Nanobody substitutions against a bacterial CopC domain-containing protein

Target sequence: MKRVILSLLLIVAASSATLEGHAFLERAEPAVGSAVQQSPRQVGIWFSEEIEPALSTIQIFDASGKEVDKHDVHLDRSNHALLRISLQPLQVGTYKVVWRVGSIDTHVTKGSFTFRVVR

Starting nanobody sequence: EVQLVESGGRLVRTGGSLRLSCAASGFTISTYPPGWFRQAPGKEREVVAAINPVGGGTWHADFVKGRFTISRDNAKNTVYLQMNSLKPEDTAVYYCAALPAAPLDTEEDEGDYWGQGTQVTVSS

Modelled complex:
Amino acid sequence: MKRVILSLLLIVAASSATLEGHAFLERAEPAVGSAVQQSPRQVGIWFSEEIEPALSTIQIFDASGKEVDKHDVHLDRSNHALLRISLQPLQVGTYKVVWRVGSIDTHVTKGSFTFRVVR
Amino acid sequence: EVQLVESGGRLVRTGGSLRLSCAASGFTISTYPPGWFRQAPGKEREVVAAINPVGGGTWHADFVKGRFTISRDNAKNTVYLQMNSLKPEDTAVYYCAALPAAPLDTEEDEGDYWGQGTQVTVSS
């Protein structure tokens, strides 16, 4: 079939393979690669799919490799594609966010990003 | 130094039971409880069971629900997988894995800690 639109309808049905269950990071707070002037109280990460918290964690490290989160990763009460974790008060510096998540379809994905706290 | 050591895998008959152990050192399992994974030859590794680090609730994959139970003993720093009603399809190498502390250079599995695996073989 030479009509791309008809092929796209088939691809959209197969691209509803967002039902493949792989969650990827859509956005974060603090934003990926951003600089913030105040110590954020938490990190939030929005994923492309709903997350199973038992399969998921977020860790935040300072430049020396010290973990600075409160180990309280949890889903947002109203958005099960949003994971949150609380932070200790942060000094000026660079922080690495490391995440591993399982979607409700049990696919595990992982990634990392940085943000900075500046004066 | 973080280590995870699985044990308890062996040959059992269909319908049998087995308990796997994952002894952890270098971190406390109450903060980052290891999960159980398995991999059969020629198949992708799949998650079997996990413990939510907050609140301690358990999760089990649908293909093992009602048959396998994850648990832990924080005093022994050990996670268990009780496997009942075993089937030939459960034949695999079973791993425990945790993410207790990832350094700043964790693009791949560098921040992940995995045990060596323990073989479970279920015969007809």

The site on this CopC domain combined a strand surface (T57, Q59, R100, T106, K110) with loops around A54 and H71. Numbering is sequential along each chain, not by an antibody scheme. The starting binder placed CDR1 by target H71, CDR2 across the loops and CDR3 over the strands.

Nothing was measured in a lab: the structures were predicted, and each effect was judged by the prediction model's interface score. Each candidate was built on the best design so far, called the reference, and compared with it.

1. W59S replaced a CDR2 tryptophan that lay against target E52, A54, L55 and T106. The candidate was far inferior by the score, and the model could not place it reliably. Serine probably left bare a patch that needed the broad indole ring to span its loop and strand residues.

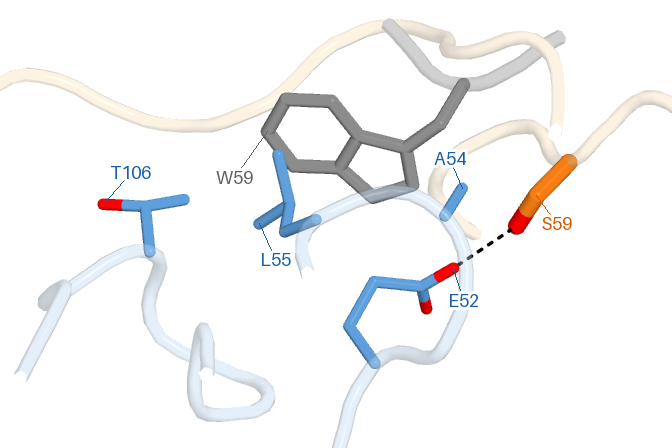
Binder W59S near target E52, A54, L55 and T106, with the old side chain in gray, the new one in orange and target residues in blue. The close-ups each come from a single predicted structure, whose polar contacts are dashed; the discussion ignores those that don't recur across predictions.

2. P33I/V54G/G57Y/L104T changed all three CDRs. Binder V54 had rested on target D72 and V73, and L104 had grazed target A63 and K96, while binder P33 and G57 had no consistent contact. By the score, this was far inferior to the reference. No dependable pose emerged, so contacts could not show which substitution did the damage. Exchanging prolines and glycines may have altered the loop shapes.

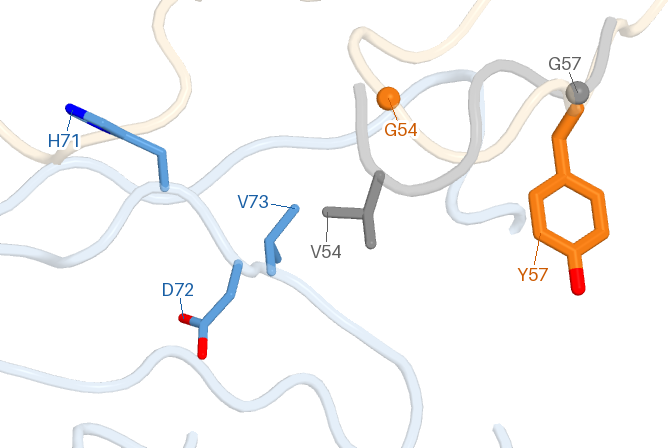
Binder G57Y/V54G overlaid on the reference pose, with target H71, D72 and V73.

3. In T31S/Y32R/D109R/D112I, all four replaced residues had met the target. Binder T31 touched target H71, and Y32 lay on target Q59 and E67 while hydrogen bonding to E67 and H71. Both aspartates formed salt bridges to target K110, and binder D112 also to target R100. The result was far inferior by the score, with no credible docking. Removing two negative charges and adding a positive one beside a basic patch was a plausible cause, though the CDR1 changes could have contributed.

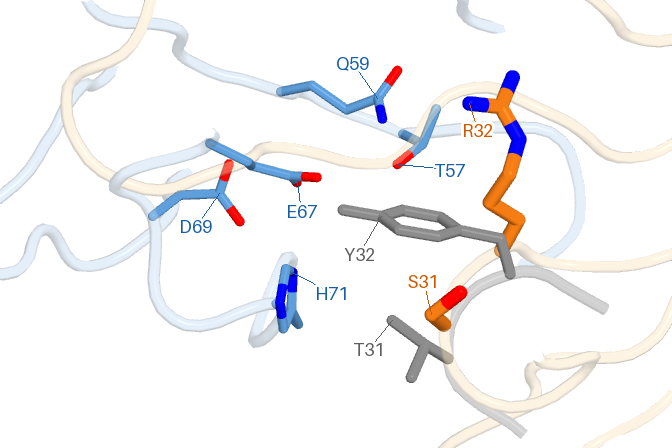
Binder Y32R/T31S superimposed on the reference pose, near target T57, Q59, E67, D69 and H71.

4. Y32W/L99V/D105N/D109K again replaced the tyrosine bonded to target E67 and H71 and an aspartate paired with target K110. Binder L99 had sat against target T57 and R100, and D105 had brushed target K96. The score rated this candidate inferior, and its placement was uncertain. Losing the tyrosine hydroxyl or setting lysine opposite lysine might explain that, but neither was tested alone.

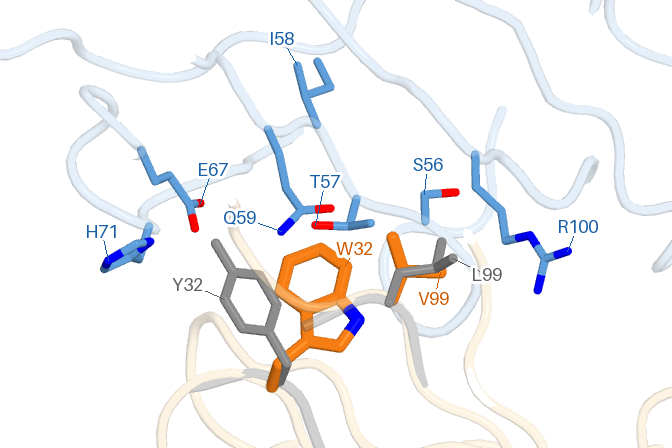
Binder Y32W/L99V laid onto the reference pose, among target residues including T57, Q59, E67, H71 and R100.

5. Y32H/V54I/L99Q/D105W altered the binder's contacts with target Q59, E67 and H71 (from Y32), D72 and V73 (from V54), T57 and R100 (from L99) and, marginally, K96 (from D105). It proved inferior by the score. The model settled on no clear arrangement, leaving the cause open among a smaller ring, a more polar position 99 and added bulk elsewhere.

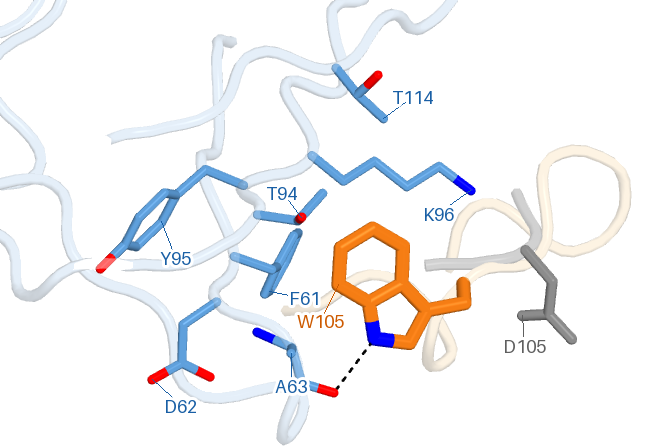
Binder D105W with nearby target residues, including F61, A63 and K96.

6. V54P/E108D replaced the valine lying on target D72 and V73 and shortened a CDR3 glutamate that had no regular partner. This candidate was superior by the score and became the reference. Binder P54 kept the target D72 contact, and the pose shifted. Binder A50 reached target A54, while A101 met target T57 and made a backbone hydrogen bond to target Q59. In exchange, binder W59 left target A54 and binder L99 left target T57. The proline may have reseated CDR2, although its effect could not be separated from that of E108D.

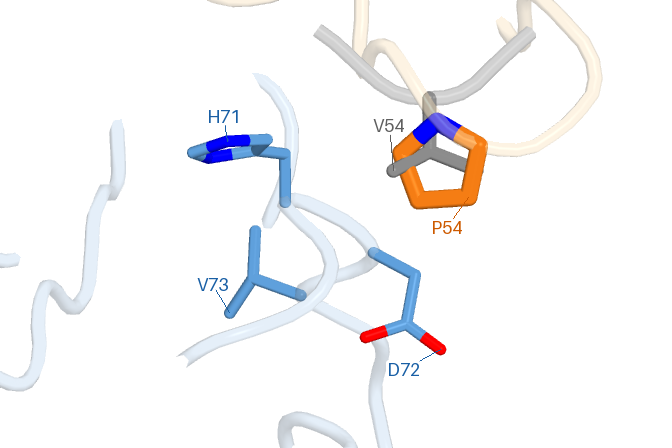
Binder V54P beside target H71, D72 and V73.

7. T31I/P34V/P54S/P100R changed the threonine on target H71 and three prolines. Binder P34 had no stable contact, P54 touched target D72, and P100 skimmed target T57, Q59 and R100. The combination came out inferior by the score. Binder I31 stayed on target H71, S54 lost its partner, and the new arginine made only glancing contact. In a shifted pose, the binder gained packing on target T57 and L55, but Y32 lost hydrogen bonds to target Q59 and E67. Those losses, or greater flexibility without the prolines, may have outweighed the gains.

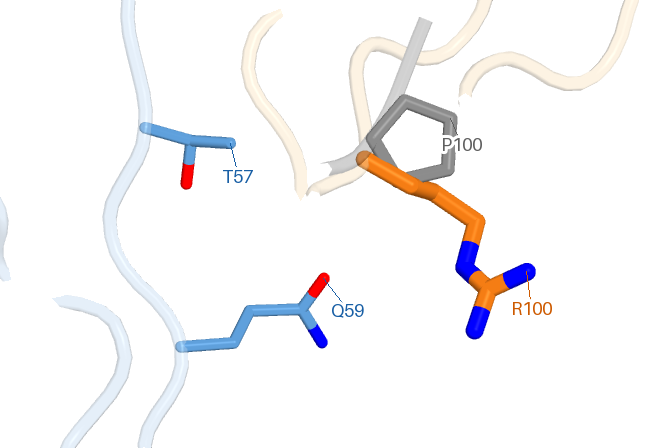
Binder P100R beside target T57 and Q59.

8. T31I alone changed the CDR1 residue against target H71. By the score it was inferior to the reference. Isoleucine kept that contact, but the binder moved, recovering some starting contacts while separating V47, A50 and N52 from target T106, A54 and P53, respectively. The cost seemed to lie in the overall seating, since the local contact did not explain it.

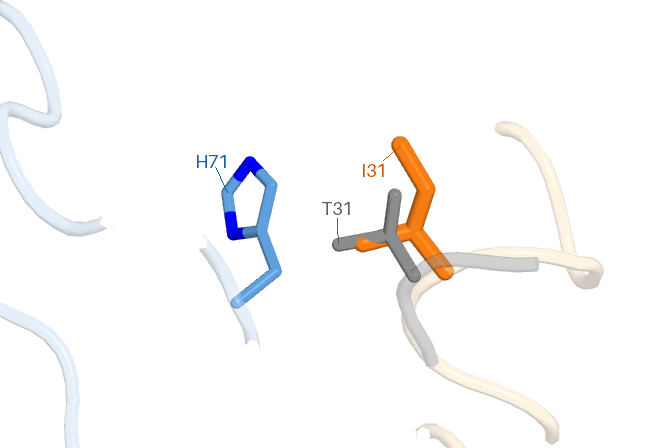
Binder T31I next to target H71.

9. N52W enlarged a CDR2 asparagine that nestled against target P53 and A54 and hydrogen bonded to the backbone of target V73. The candidate was far inferior by the score and had no trustworthy pose. Tryptophan was probably too large for that space between the two target loops, and unlikely to reproduce the hydrogen bond.

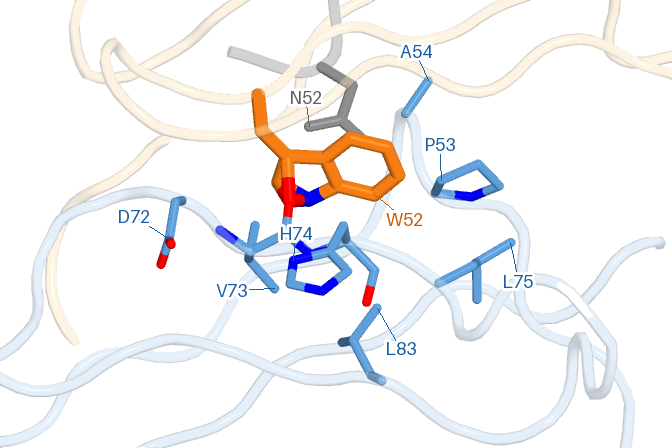
Binder N52W among target P53, A54, D72, V73, H74, L75 and L83.

10. P54A replaced the binder proline resting on target D72. The score rated it superior, and it was carried forward. Alanine held the same contact, and the neighboring binder P53 now reached target V73. A smaller, less constrained residue may have let CDR2 settle closer to this loop.

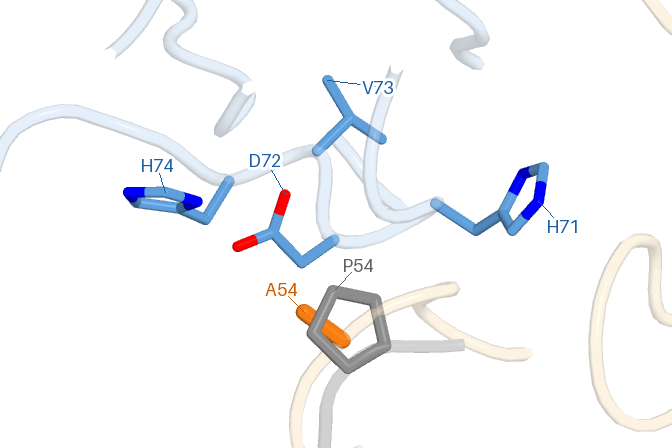
Binder P54A alongside target H71, D72, V73 and H74.

11. N52V/A54M/W59R/D112W came next. Binder N52 had touched target A54, binder A54 had touched target D72, W59 had covered target E52, A54, L55 and T106, and D112 had paired with target R100. This set was far inferior by the score, and no reliable complex was predicted. Giving up both an aromatic surface and a salt bridge was a likely reason, though no one substitution could be blamed.

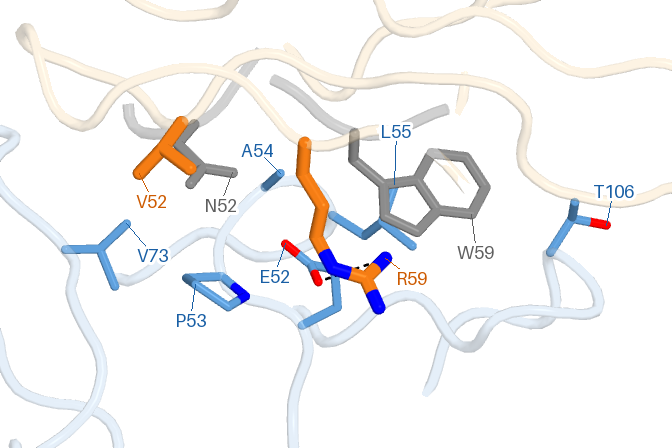
Binder W59R/N52V with target E52, P53, A54, L55, V73 and T106.

12. W59R/L99E put charges in place of the tryptophan over target E52, A54, L55 and T106 and the leucine that met target R100 through packing and a backbone hydrogen bond. The score placed it far inferior to the reference, and its docking was unresolved. On paper, the new charges complemented target E52 and R100. The result suggested that nonpolar packing mattered more at one or both positions, since exposed charge pairs often barely repay the cost of shedding water.

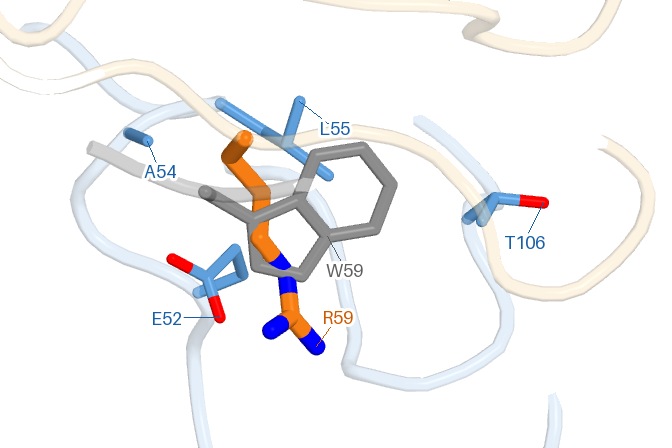
Binder W59R near target E52, A54, L55 and T106.

13. T31F/L99F introduced aromatic rings where the binder touched target H71 and R100, respectively. The pair was inferior by the score. Both rings kept those partners, but the backbone hydrogen bond of binder position 99 moved from target R100 to T57. Binder W59 lost target L55, and A101 traded packing on target R100 for Q59. The extra bulk may have disturbed the fit of surrounding residues.

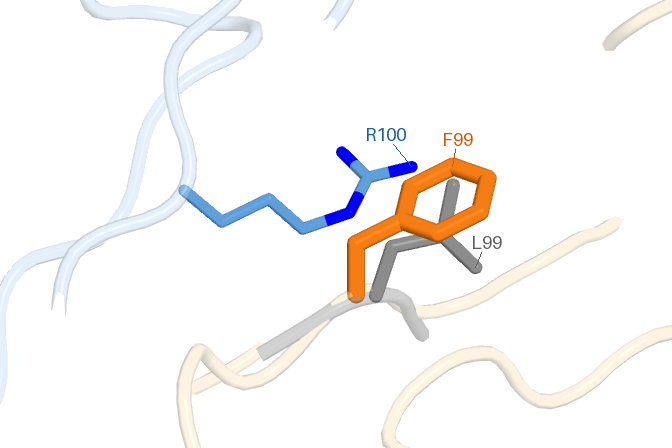
Binder L99F next to target R100.

14. W59F/A101E shrank the ring over target E52, A54, L55 and T106 and replaced an alanine tucked against target T57, V98, W99 and R100, with a backbone hydrogen bond to target Q59. By the score, the candidate was far inferior. In the shifted pose, phenylalanine retained most of the tryptophan's partners, whereas glutamate only grazed target Q59, F61 and E67. Binder A102 also lost its backbone bond to target Q59 and its packing on F61. This pointed to a glutamate too long and polar for the alanine's niche, although W59F may have shared the cost.

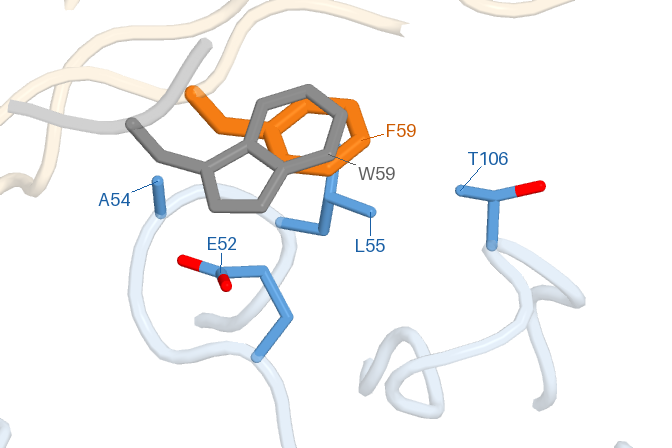
Binder W59F with target E52, A54, L55 and T106.

15. T31I/P34V/A54G/G57Y changed binder T31, on target H71, and binder A54, on target D72, plus two residues without lasting contacts. It was superior by the score and became the reference. Binder Y57 lay against target P53, H74 and L75 and hydrogen bonded to the L75 backbone. Binder I31 kept its partner, while V34 and G54 had none. Binder P33, A50 and A101 gained packing on target T57, L55 and Q59, respectively, as Y32 let go of target T57 and Q59. The tyrosine's new contacts were the likeliest benefit, but it was never isolated. Binder G54 and Y57 had also appeared in candidate 2, so their value apparently depended on the surrounding sequence.

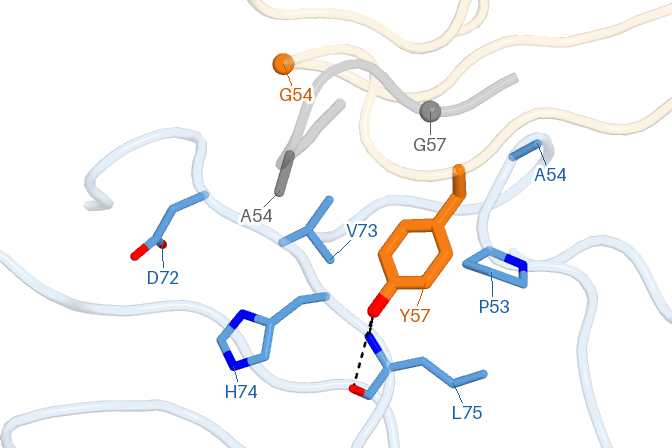
Binder G57Y/A54G among target P53, A54, D72, V73, H74 and L75.

16. G56S/P100R/L104S/E110D replaced binder G56 and L104, neither in regular contact, P100, which brushed target T57, Q59 and R100, and E110, which had a backbone hydrogen bond to target K110. The candidate was inferior by the score. Binder S104 gained a backbone bond to target K96, but D110 lost the bond to target K110, and binder P53 left target V73. The new arginine sat loosely near target R100 and K110, where charge repulsion may have added to these losses.

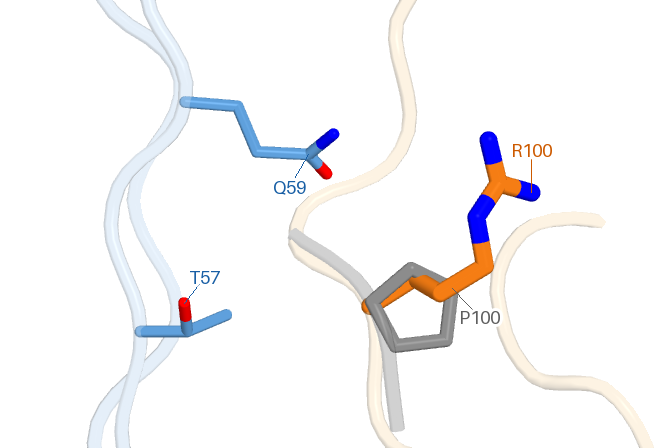
Binder P100R shown with target T57 and Q59.

The best design overall was candidate 15, which carried T31I/P34V/V54G/G57Y/E108D relative to the start. It was far superior to the start by the score, and its interface was predicted with confidence.

Final sequence: EVQLVESGGRLVRTGGSLRLSCAASGFTISIYPVGWFRQAPGKEREVVAAINPGGGYTWHADFVKGRFTISRDNAKNTVYLQMNSLKPEDTAVYYCAALPAAPLDTEDDEGDYWGQGTQVTVSS

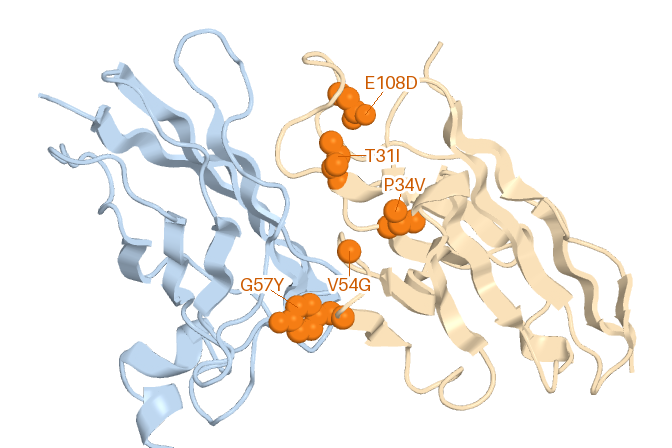
The whole final complex, with the target in pale blue, the binder in pale orange and side chains that differ from the start as orange spheres.

For this target, the predictions favored two aromatic anchors in CDR2: binder W59 on target E52 and T106, and binder Y57 on target P53, H74 and L75. Nearby, they favored keeping the compact binder N52 and using a small residue at position 54. In CDR3, small A101 and A102 allowed backbone hydrogen bonds to target Q59, while aliphatic L99 and acidic D112 engaged target R100. Binder I31 touched target H71 in the best design, but was inferior to threonine when tried alone.

The clearest predicted liabilities were serine at binder position 59 and tryptophan at 52. On the weaker evidence of combined substitutions, the predictions also argued against charges at binder positions 59, 99 and 101, and against basic CDR3 residues facing target R100 and K110.